Binder design against a Microbacteriaceae helix-turn-helix protein

The target is a helix-turn-helix protein from Microbacteriaceae.

Target sequence: MSAGELGSYLRARREAVPPESVGVATGARRRVAGLRREEVALLAGISAEYYVRLEQGRERNPSPQVVAGLVRALALDRPAEDFLRALAGQPPSPRRSATTDPGLVAFLDALSTTPAMAHDRVLTVVASNRLARGLTPAFTPGVNLLRAALFDPGLRSLYQGAEEAIGRLVSYLRAQAAVPPPDPRLADLVAELSAASPLFALLWARQEVVPAANGVNLLLHERYGALELRFERLTPAGSDDPVVVVYHAAPGSATERALEALARDQLGAAAALGAEDGSATVRIHSSAASATSGQPESSVKEWPRPSNSR

Starting minibinder: MTVDEALRIIDELMEEYKDDEFVMAYLKSIKKKLEKAKRTGDKELAEFMIGEFELVQELLKKKRR

Folding the sequences together gives this model.
Amino acid sequence: MSAGELGSYLRARREAVPPESVGVATGARRRVAGLRREEVALLAGISAEYYVRLEQGRERNPSPQVVAGLVRALALDRPAEDFLRALAGQPPSPRRSATTDPGLVAFLDALSTTPAMAHDRVLTVVASNRLARGLTPAFTPGVNLLRAALFDPGLRSLYQGAEEAIGRLVSYLRAQAAVPPPDPRLADLVAELSAASPLFALLWARQEVVPAANGVNLLLHERYGALELRFERLTPAGSDDPVVVVYHAAPGSATERALEALARDQLGAAAALGAEDGSATVRIHSSAASATSGQPESSVKEWPRPSNSR
Amino acid sequence: MTVDEALRIIDELMEEYKDDEFVMAYLKSIKKKLEKAKRTGDKELAEFMIGEFELVQELLKKKRR
């Protein structure tokens, strides 16, 4: 990208920013609708002279820090930020932690026969629909999928080939560790799991990274029997966090009929419980989790760490 | 499987995998923890370690092939 394009873009965005939207007063004597150059420079933490050079195309290589300041000063949304970074010859800003988007929650809840959940880059569930929670309490928002897979015997017994499922989760986490900037939540999780699980420590030390792929989970469900659940990993437009995982079955399969039965059971349980405000806790009849009340205890066990004598 | 059965299998695997530093480090770690769990009567630790060891045995079966 040429420096002239960078300068022209900065000018256009500066002229478009309402001064009040970034806390700049608009007195009766103001002659411009957008921000003055000195105002942008102040908000971005750079000199006015340097900002003028950027607009004129006389400065070609602003640092990542300067670009971050301009993003703040011009109140750029994510597409505008990405375009500015491209003009400055910089990679897109890495995605940060997921937020619980009400639109995502509503979308997942609209899926009538498709269990679905979303997790952040450290494998913590941030949203799920009733069908997913009906399959396992491990799909409850707030549960870390890898911690649950390592420490919850019920979740491990649910999966045929639990070692393969754990391996895929560790590989995913390893791939996330390679994405800058460093994420303290990821470092904390790795430290916790390495100390508490020799299996995790073994898998982490081997440093195997397998490309993320769609696949199949084989479950031994107490109520619905053997399930061959296909899953697809999806990301929202403009973000790679959260990852949305949808579960489905081959058409005409026994698994498809089981998902239909799950949907009926969840609808029936909701109707039996939903006389108040329309919200209800739904239990799967065939799951050991049906004996476990509430979300906090059914999804993540807070074991005392195994004693590790040196 | 029992703690004593697990310890016997671990000893066999330690001989089989003596040249694999990652597997050996794991086997030494779990052996020490299972021995501690047996000495202290810590049934939760024993169950956890045996459960993990069963998964590791499945992983190692694939490696042999």

All structures and binding changes here are computed predictions, not measurements.

Step 1 swaps binder Lys33 to Val in helix 2 and Leu59 to Lys in helix 3. The old residues rest against target Pro198 and Glu163, respectively. On this prediction, the pair would make binding much weaker. The variant cannot be placed reliably, so contacts offer no explanation. The starting design remains the current lead.

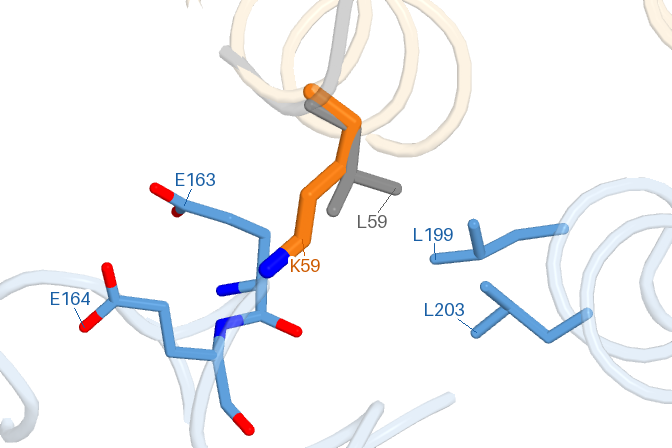
Leu59 to Lys, with the old side chain gray, the new one orange, and target Glu163, Glu164, Leu199 and Leu203 blue. Dashes in these pictures mark polar contacts in a single prediction; the text goes by what most predictions agree on, which may be fewer bonds.

Step 2 swaps Lys36 to Phe in helix 2 and Phe48 to Met in helix 3. Lys36 has no consistent partner, while Phe48 lies against target Phe151. Predicted engagement wanes sharply, and both swaps are dropped. No dependable binding position emerges, leaving the responsible swap unknown.

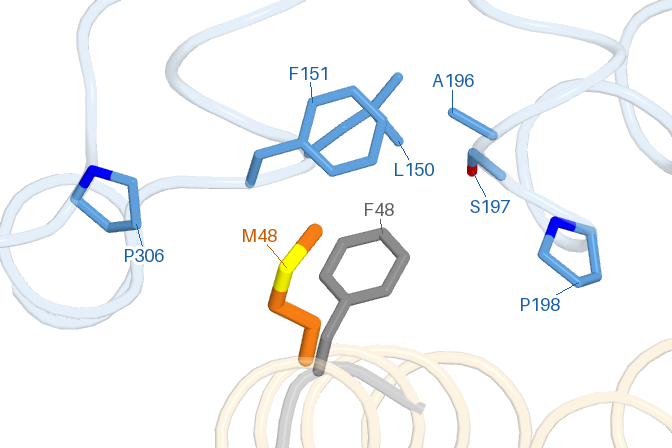
Phe48 to Met beside target Leu150, Phe151 and Pro198.

Step 3 swaps Tyr26 to Ile in helix 2 and Lys62 to His in helix 3. Tyr26 covers target Pro198 and Leu202, and Lys62 forms a salt bridge with target Glu164. The computed binding call is a loss, so the current lead stands. Ile26 keeps both partners and adds target Ala201, but His62 only grazes target Glu163. Losing the ring, the salt bridge or both may be the cost.

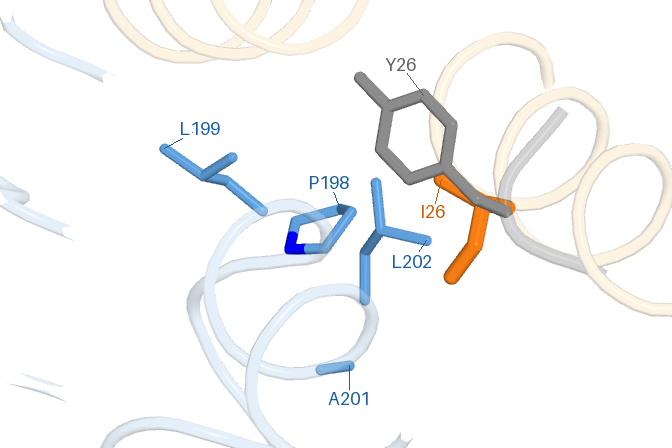
Tyr26 to Ile beside target Pro198, Ala201 and Leu202.

Step 4 swaps Val23 to Asp and Tyr26 to Gln, both in helix 2. Val23 brushes target Leu202, which Tyr26 contacts along with Pro198. Binding is predicted to be far weaker, and neither swap is kept. The variant's placement is uncertain, but burying polar groups against this nonpolar patch would plausibly strip their water without compensation.

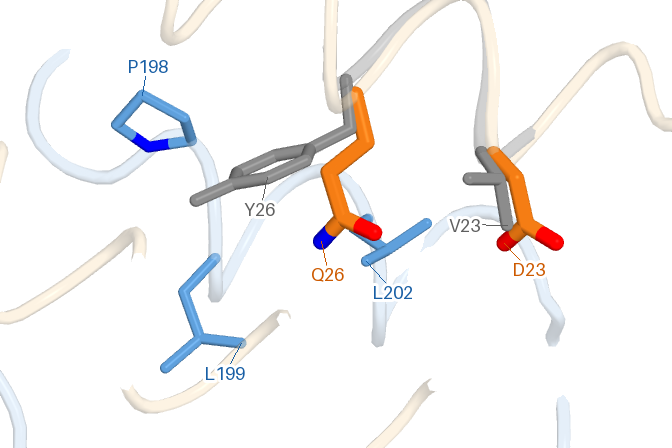
Tyr26 to Gln and Val23 to Asp, overlaid on the earlier pose near target Pro198, Leu199 and Leu202.

Step 5 swaps Val56 to Ala and Leu59 to Tyr in helix 3, where the old residues meet target Leu202 and Glu163, respectively. Modelled engagement intensifies, and this variant becomes the current lead. Ala56 only skims target Leu199, but Tyr59 lies against target Leu202, Leu203 and Arg206 and hydrogen-bonds to Arg206 and Glu208. Tyrosine probably suits this mixed surface by offering a ring to the leucines and a hydroxyl to the charged groups. Alanine may make room, though its share cannot be separated.

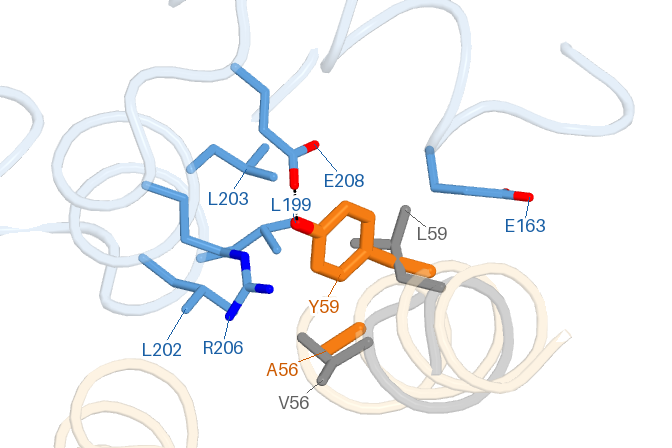
Leu59 to Tyr and Val56 to Ala beside target Leu199, Leu202, Leu203, Arg206 and Glu208.

Step 6 swaps Tyr26 to Leu and Tyr59 to Phe. Tyr26 now covers target Pro198, Leu199 and Leu202, while Tyr59 hydrogen-bonds to target Arg206 and Glu208. The predicted binding call is a large loss, so both tyrosines stay. Leu26 keeps the same partners, whereas Phe59 settles against target Glu163 and Leu203 without those hydrogen bonds. Binder Lys62 also loses a salt bridge to target Glu163. The missing hydroxyl at 59 is a likely cause, although losing the ring at 26 may contribute.

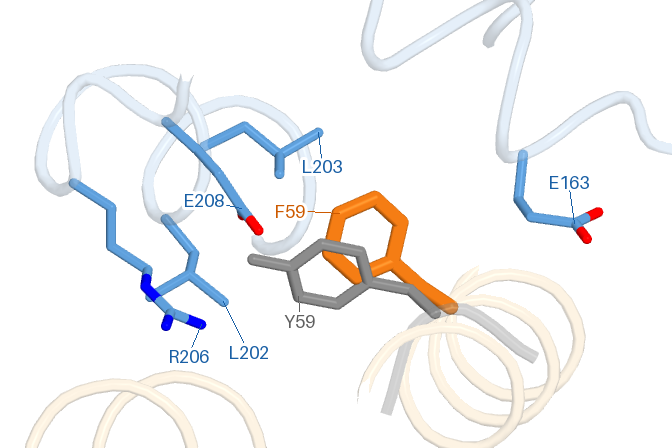
Tyr59 to Phe beside target Glu163, Leu203, Arg206 and Glu208.

Step 7 swaps Phe22 to Leu in helix 2 and Lys62 to Tyr. Phe22 leans on target Ala205 and Arg206, and Lys62 pairs with target Glu163 and Glu164. On this prediction, binding would be about the same, and the current lead stays. Leu22 preserves the packing, Tyr62 scarcely reaches target Glu164, and binder Tyr59 loses its bond to target Glu208. Neither the ring at 22 nor the charge at 62 appears essential.

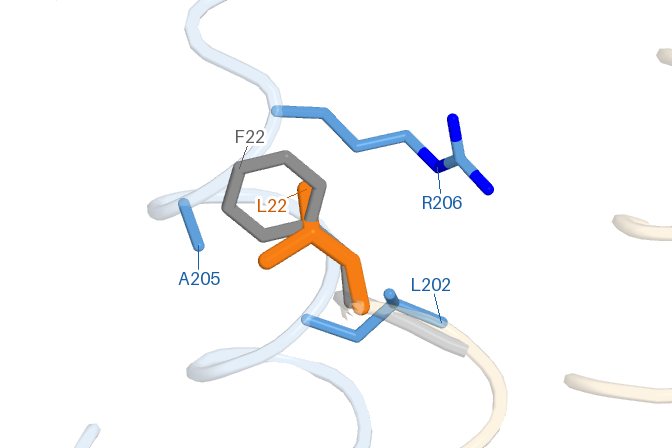
Phe22 to Leu beside target Leu202, Ala205 and Arg206.

Step 8 swaps Leu55 to Ala and Tyr59 to Phe in helix 3. Leu55 nestles among target Arg156, Ala162, Glu163 and Leu199, one turn from Tyr59 and its hydrogen bonds. Computed engagement falls steeply, and the variant is set aside. It has no trustworthy pose, but shrinking leucine could leave a cavity, and the hydroxyl at 59 is again missing.

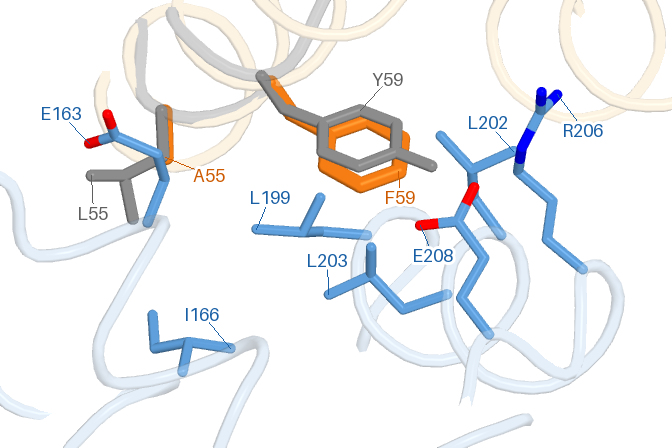
Tyr59 to Phe and Leu55 to Ala, overlaid on the earlier pose near target Glu163, Leu199, Arg206 and Glu208.

Step 9 swaps Lys33 to Arg and Leu55 to Gln. Lys33 touches target Pro198, and Leu55 fills the space by target Ala162 and Leu199. The modelled binding call is a large loss, leaving the current lead in place. Without a reliable complex the cause is uncertain, but Lys to Arg is chemically mild, so suspicion falls on the polar amide at 55.

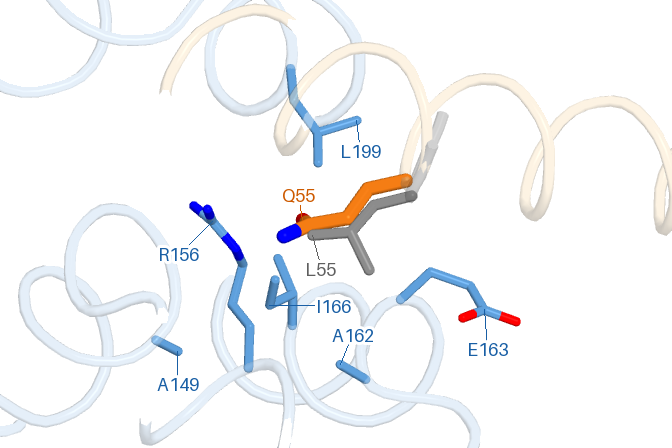
Leu55 to Gln, overlaid on the earlier pose near target Arg156, Ala162, Glu163 and Leu199.

Step 10 swaps Tyr26 to Phe and Lys33 to Arg. Both old residues touch target Pro198, and Tyr26 also meets target Leu199 and Leu202. The pair is predicted to strengthen binding and joins the current lead. Phe26 keeps the same partners, while Arg33 adds a hydrogen bond to the backbone of target Ala195. Binder Ile30 reaches target Pro198, and binder Glu52 gains a salt bridge with target Arg156. A purely nonpolar ring and arginine's longer reach may both help. Arg33's presence here also makes Gln55 the likelier problem in step 9.

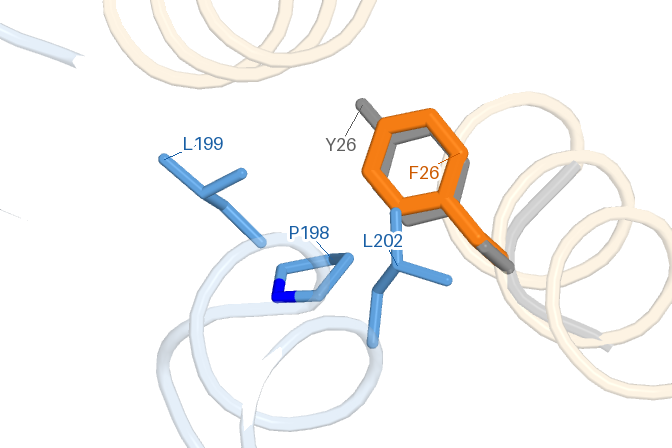
Tyr26 to Phe beside target Pro198, Leu199 and Leu202.

Step 11 swaps Phe22 to Thr and Phe48 to Gln. The first ring rests on target Ala205 and Arg206, the second on target Phe151 and Arg156. Predicted engagement intensifies, and both swaps carry forward. The binder shifts, and its Glu52 gives up the salt bridge. Thr22 still touches target Ala205 and hydrogen-bonds to Arg206, while Gln48 still touches target Phe151 and hydrogen-bonds to the backbone of Leu150. Adding polar bonds while retaining some packing probably helps, though neither swap can be credited alone.

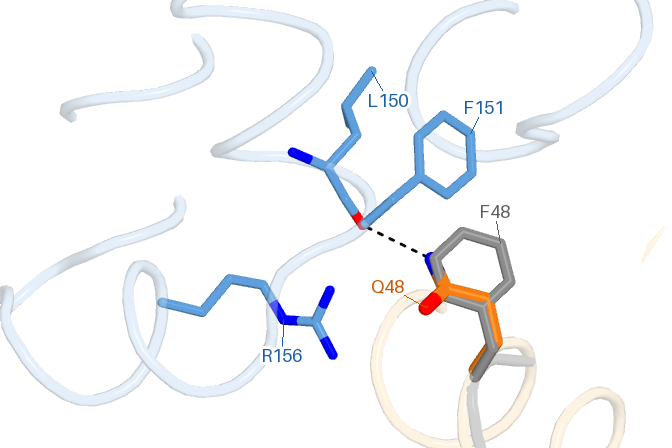
Phe48 to Gln beside target Leu150, Phe151 and Arg156.

Step 12 swaps Glu16 to His in helix 1 and Glu58 to Asn in helix 3. Glu16 has no regular partner, and Glu58 sits against the like-charged target Glu163. The computed binding call is essentially no change, so neither is adopted. His16 brushes target Arg305 and Pro306, and Asn58 stays against target Glu163. The repulsion it removes may have been minor.

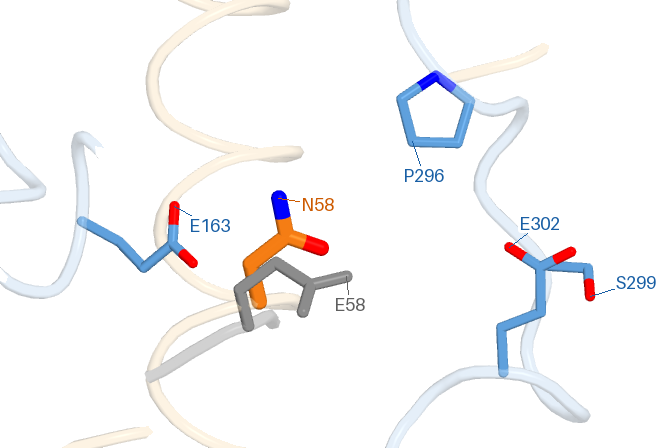
Glu58 to Asn beside target Glu163, Ser299 and Glu302.

Step 13 swaps Lys62 to Met and, at the binder's tail, Arg65 to Ala. Lys62 bridges to target Glu163 and Glu164, while Arg65 makes no lasting contact. On this prediction, binding would hardly differ, and the current lead holds. Met62 lies against target Glu164, and Ala65 stays free. Water may screen the lost salt bridges enough that packing can replace them.

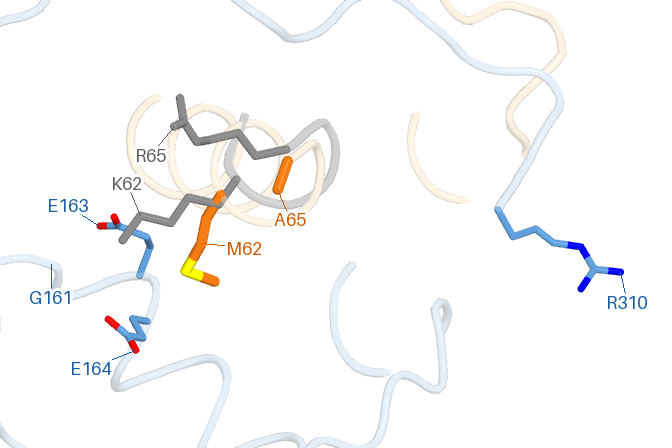
Lys62 to Met and Arg65 to Ala, with target Glu163, Glu164 and Arg310.

Step 14 swaps Leu13 to Glu in helix 1 and Asp20 to Glu in the following loop. Leu13 touches target Trp303, and Asp20 forms a salt bridge with target Arg206. Modelled engagement persists about unchanged, and the swaps are not kept. The binder shifts: Glu13 has no stable partner, Glu20 only grazes target Arg206, and Thr22 loses its hydrogen bond. These contacts seem dispensable, which cautions against crediting that bond for step 11.

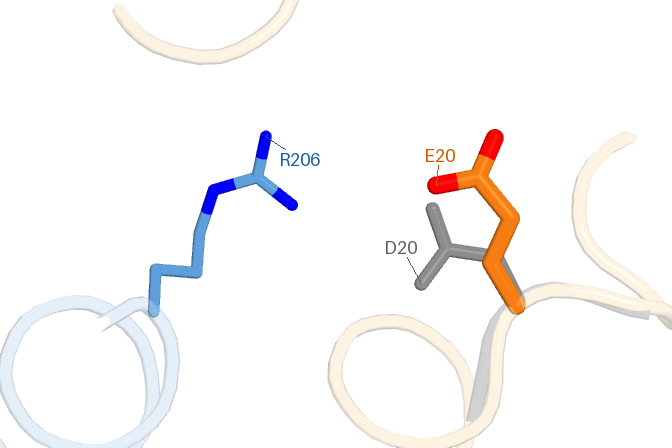
Asp20 to Glu beside target Arg206.

Step 15 swaps Glu12 to Arg in helix 1 and Arg65 to Gly, replacing residues without persistent target contacts. The predicted binding call is no real change, and the current lead remains. Although the pose moves, neither new residue engages the target, which probably explains the indifference.

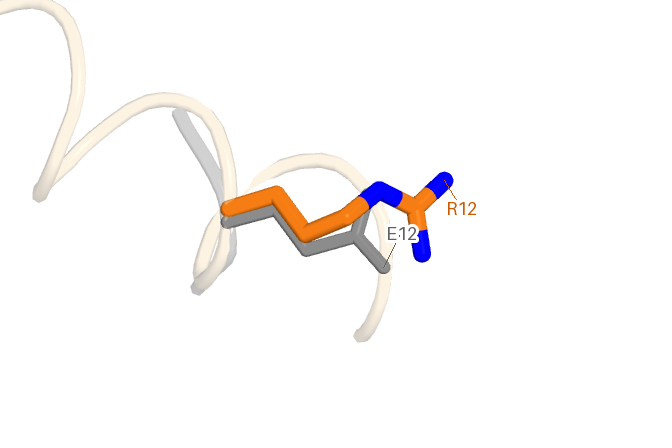
Glu12 to Arg, with no target residue close enough to draw.

The best design is the one from step 11, predicted to bind far better than the start. It carries Phe22 to Thr, Tyr26 to Phe, Lys33 to Arg, Phe48 to Gln, Val56 to Ala and Leu59 to Tyr.

Final sequence: MTVDEALRIIDELMEEYKDDETVMAFLKSIKKRLEKAKRTGDKELAEQMIGEFELAQEYLKKKRR

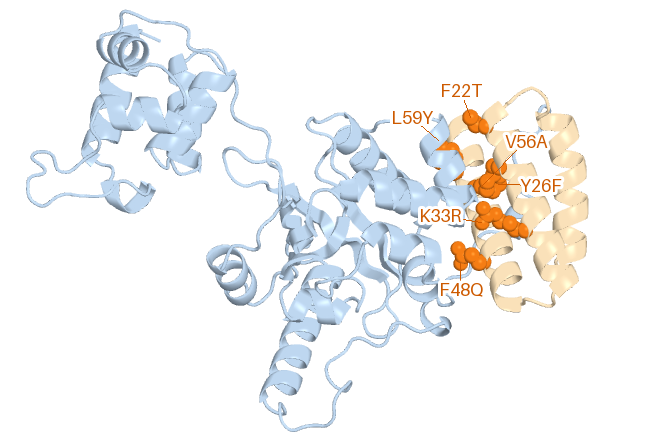
The final complex, with the target pale blue, the binder pale orange and the changed side chains as orange spheres.

The predictions favor a binder whose helices 2 and 3 cover the nonpolar patch at target Pro198, Leu199 and Leu202 and hydrogen-bond around it. Because the swaps come in pairs, individual preferences are inferences. The best supported are binder Phe26 and Leu55 on that patch, and Tyr59, accompanied by a small Ala56, reaching toward target Arg206 and Glu208. At the edges, the predictions favor binder Arg33 and Gln48, which bond to target backbone, along with a small polar Thr22. Binder Glu52 bonds to target Ser197 and the Leu199 backbone, and several binder residues meet the target loop around Trp303, but these contacts are mostly untested.

Binder positions 12, 13, 16, 20, 58 and 65 appear tolerant, and a charge at 62 seems optional. The predictions disfavor designs that lose the ring at 26, put aspartate at 23 with glutamine at 26, make 55 small or polar, or place lysine or phenylalanine at 59.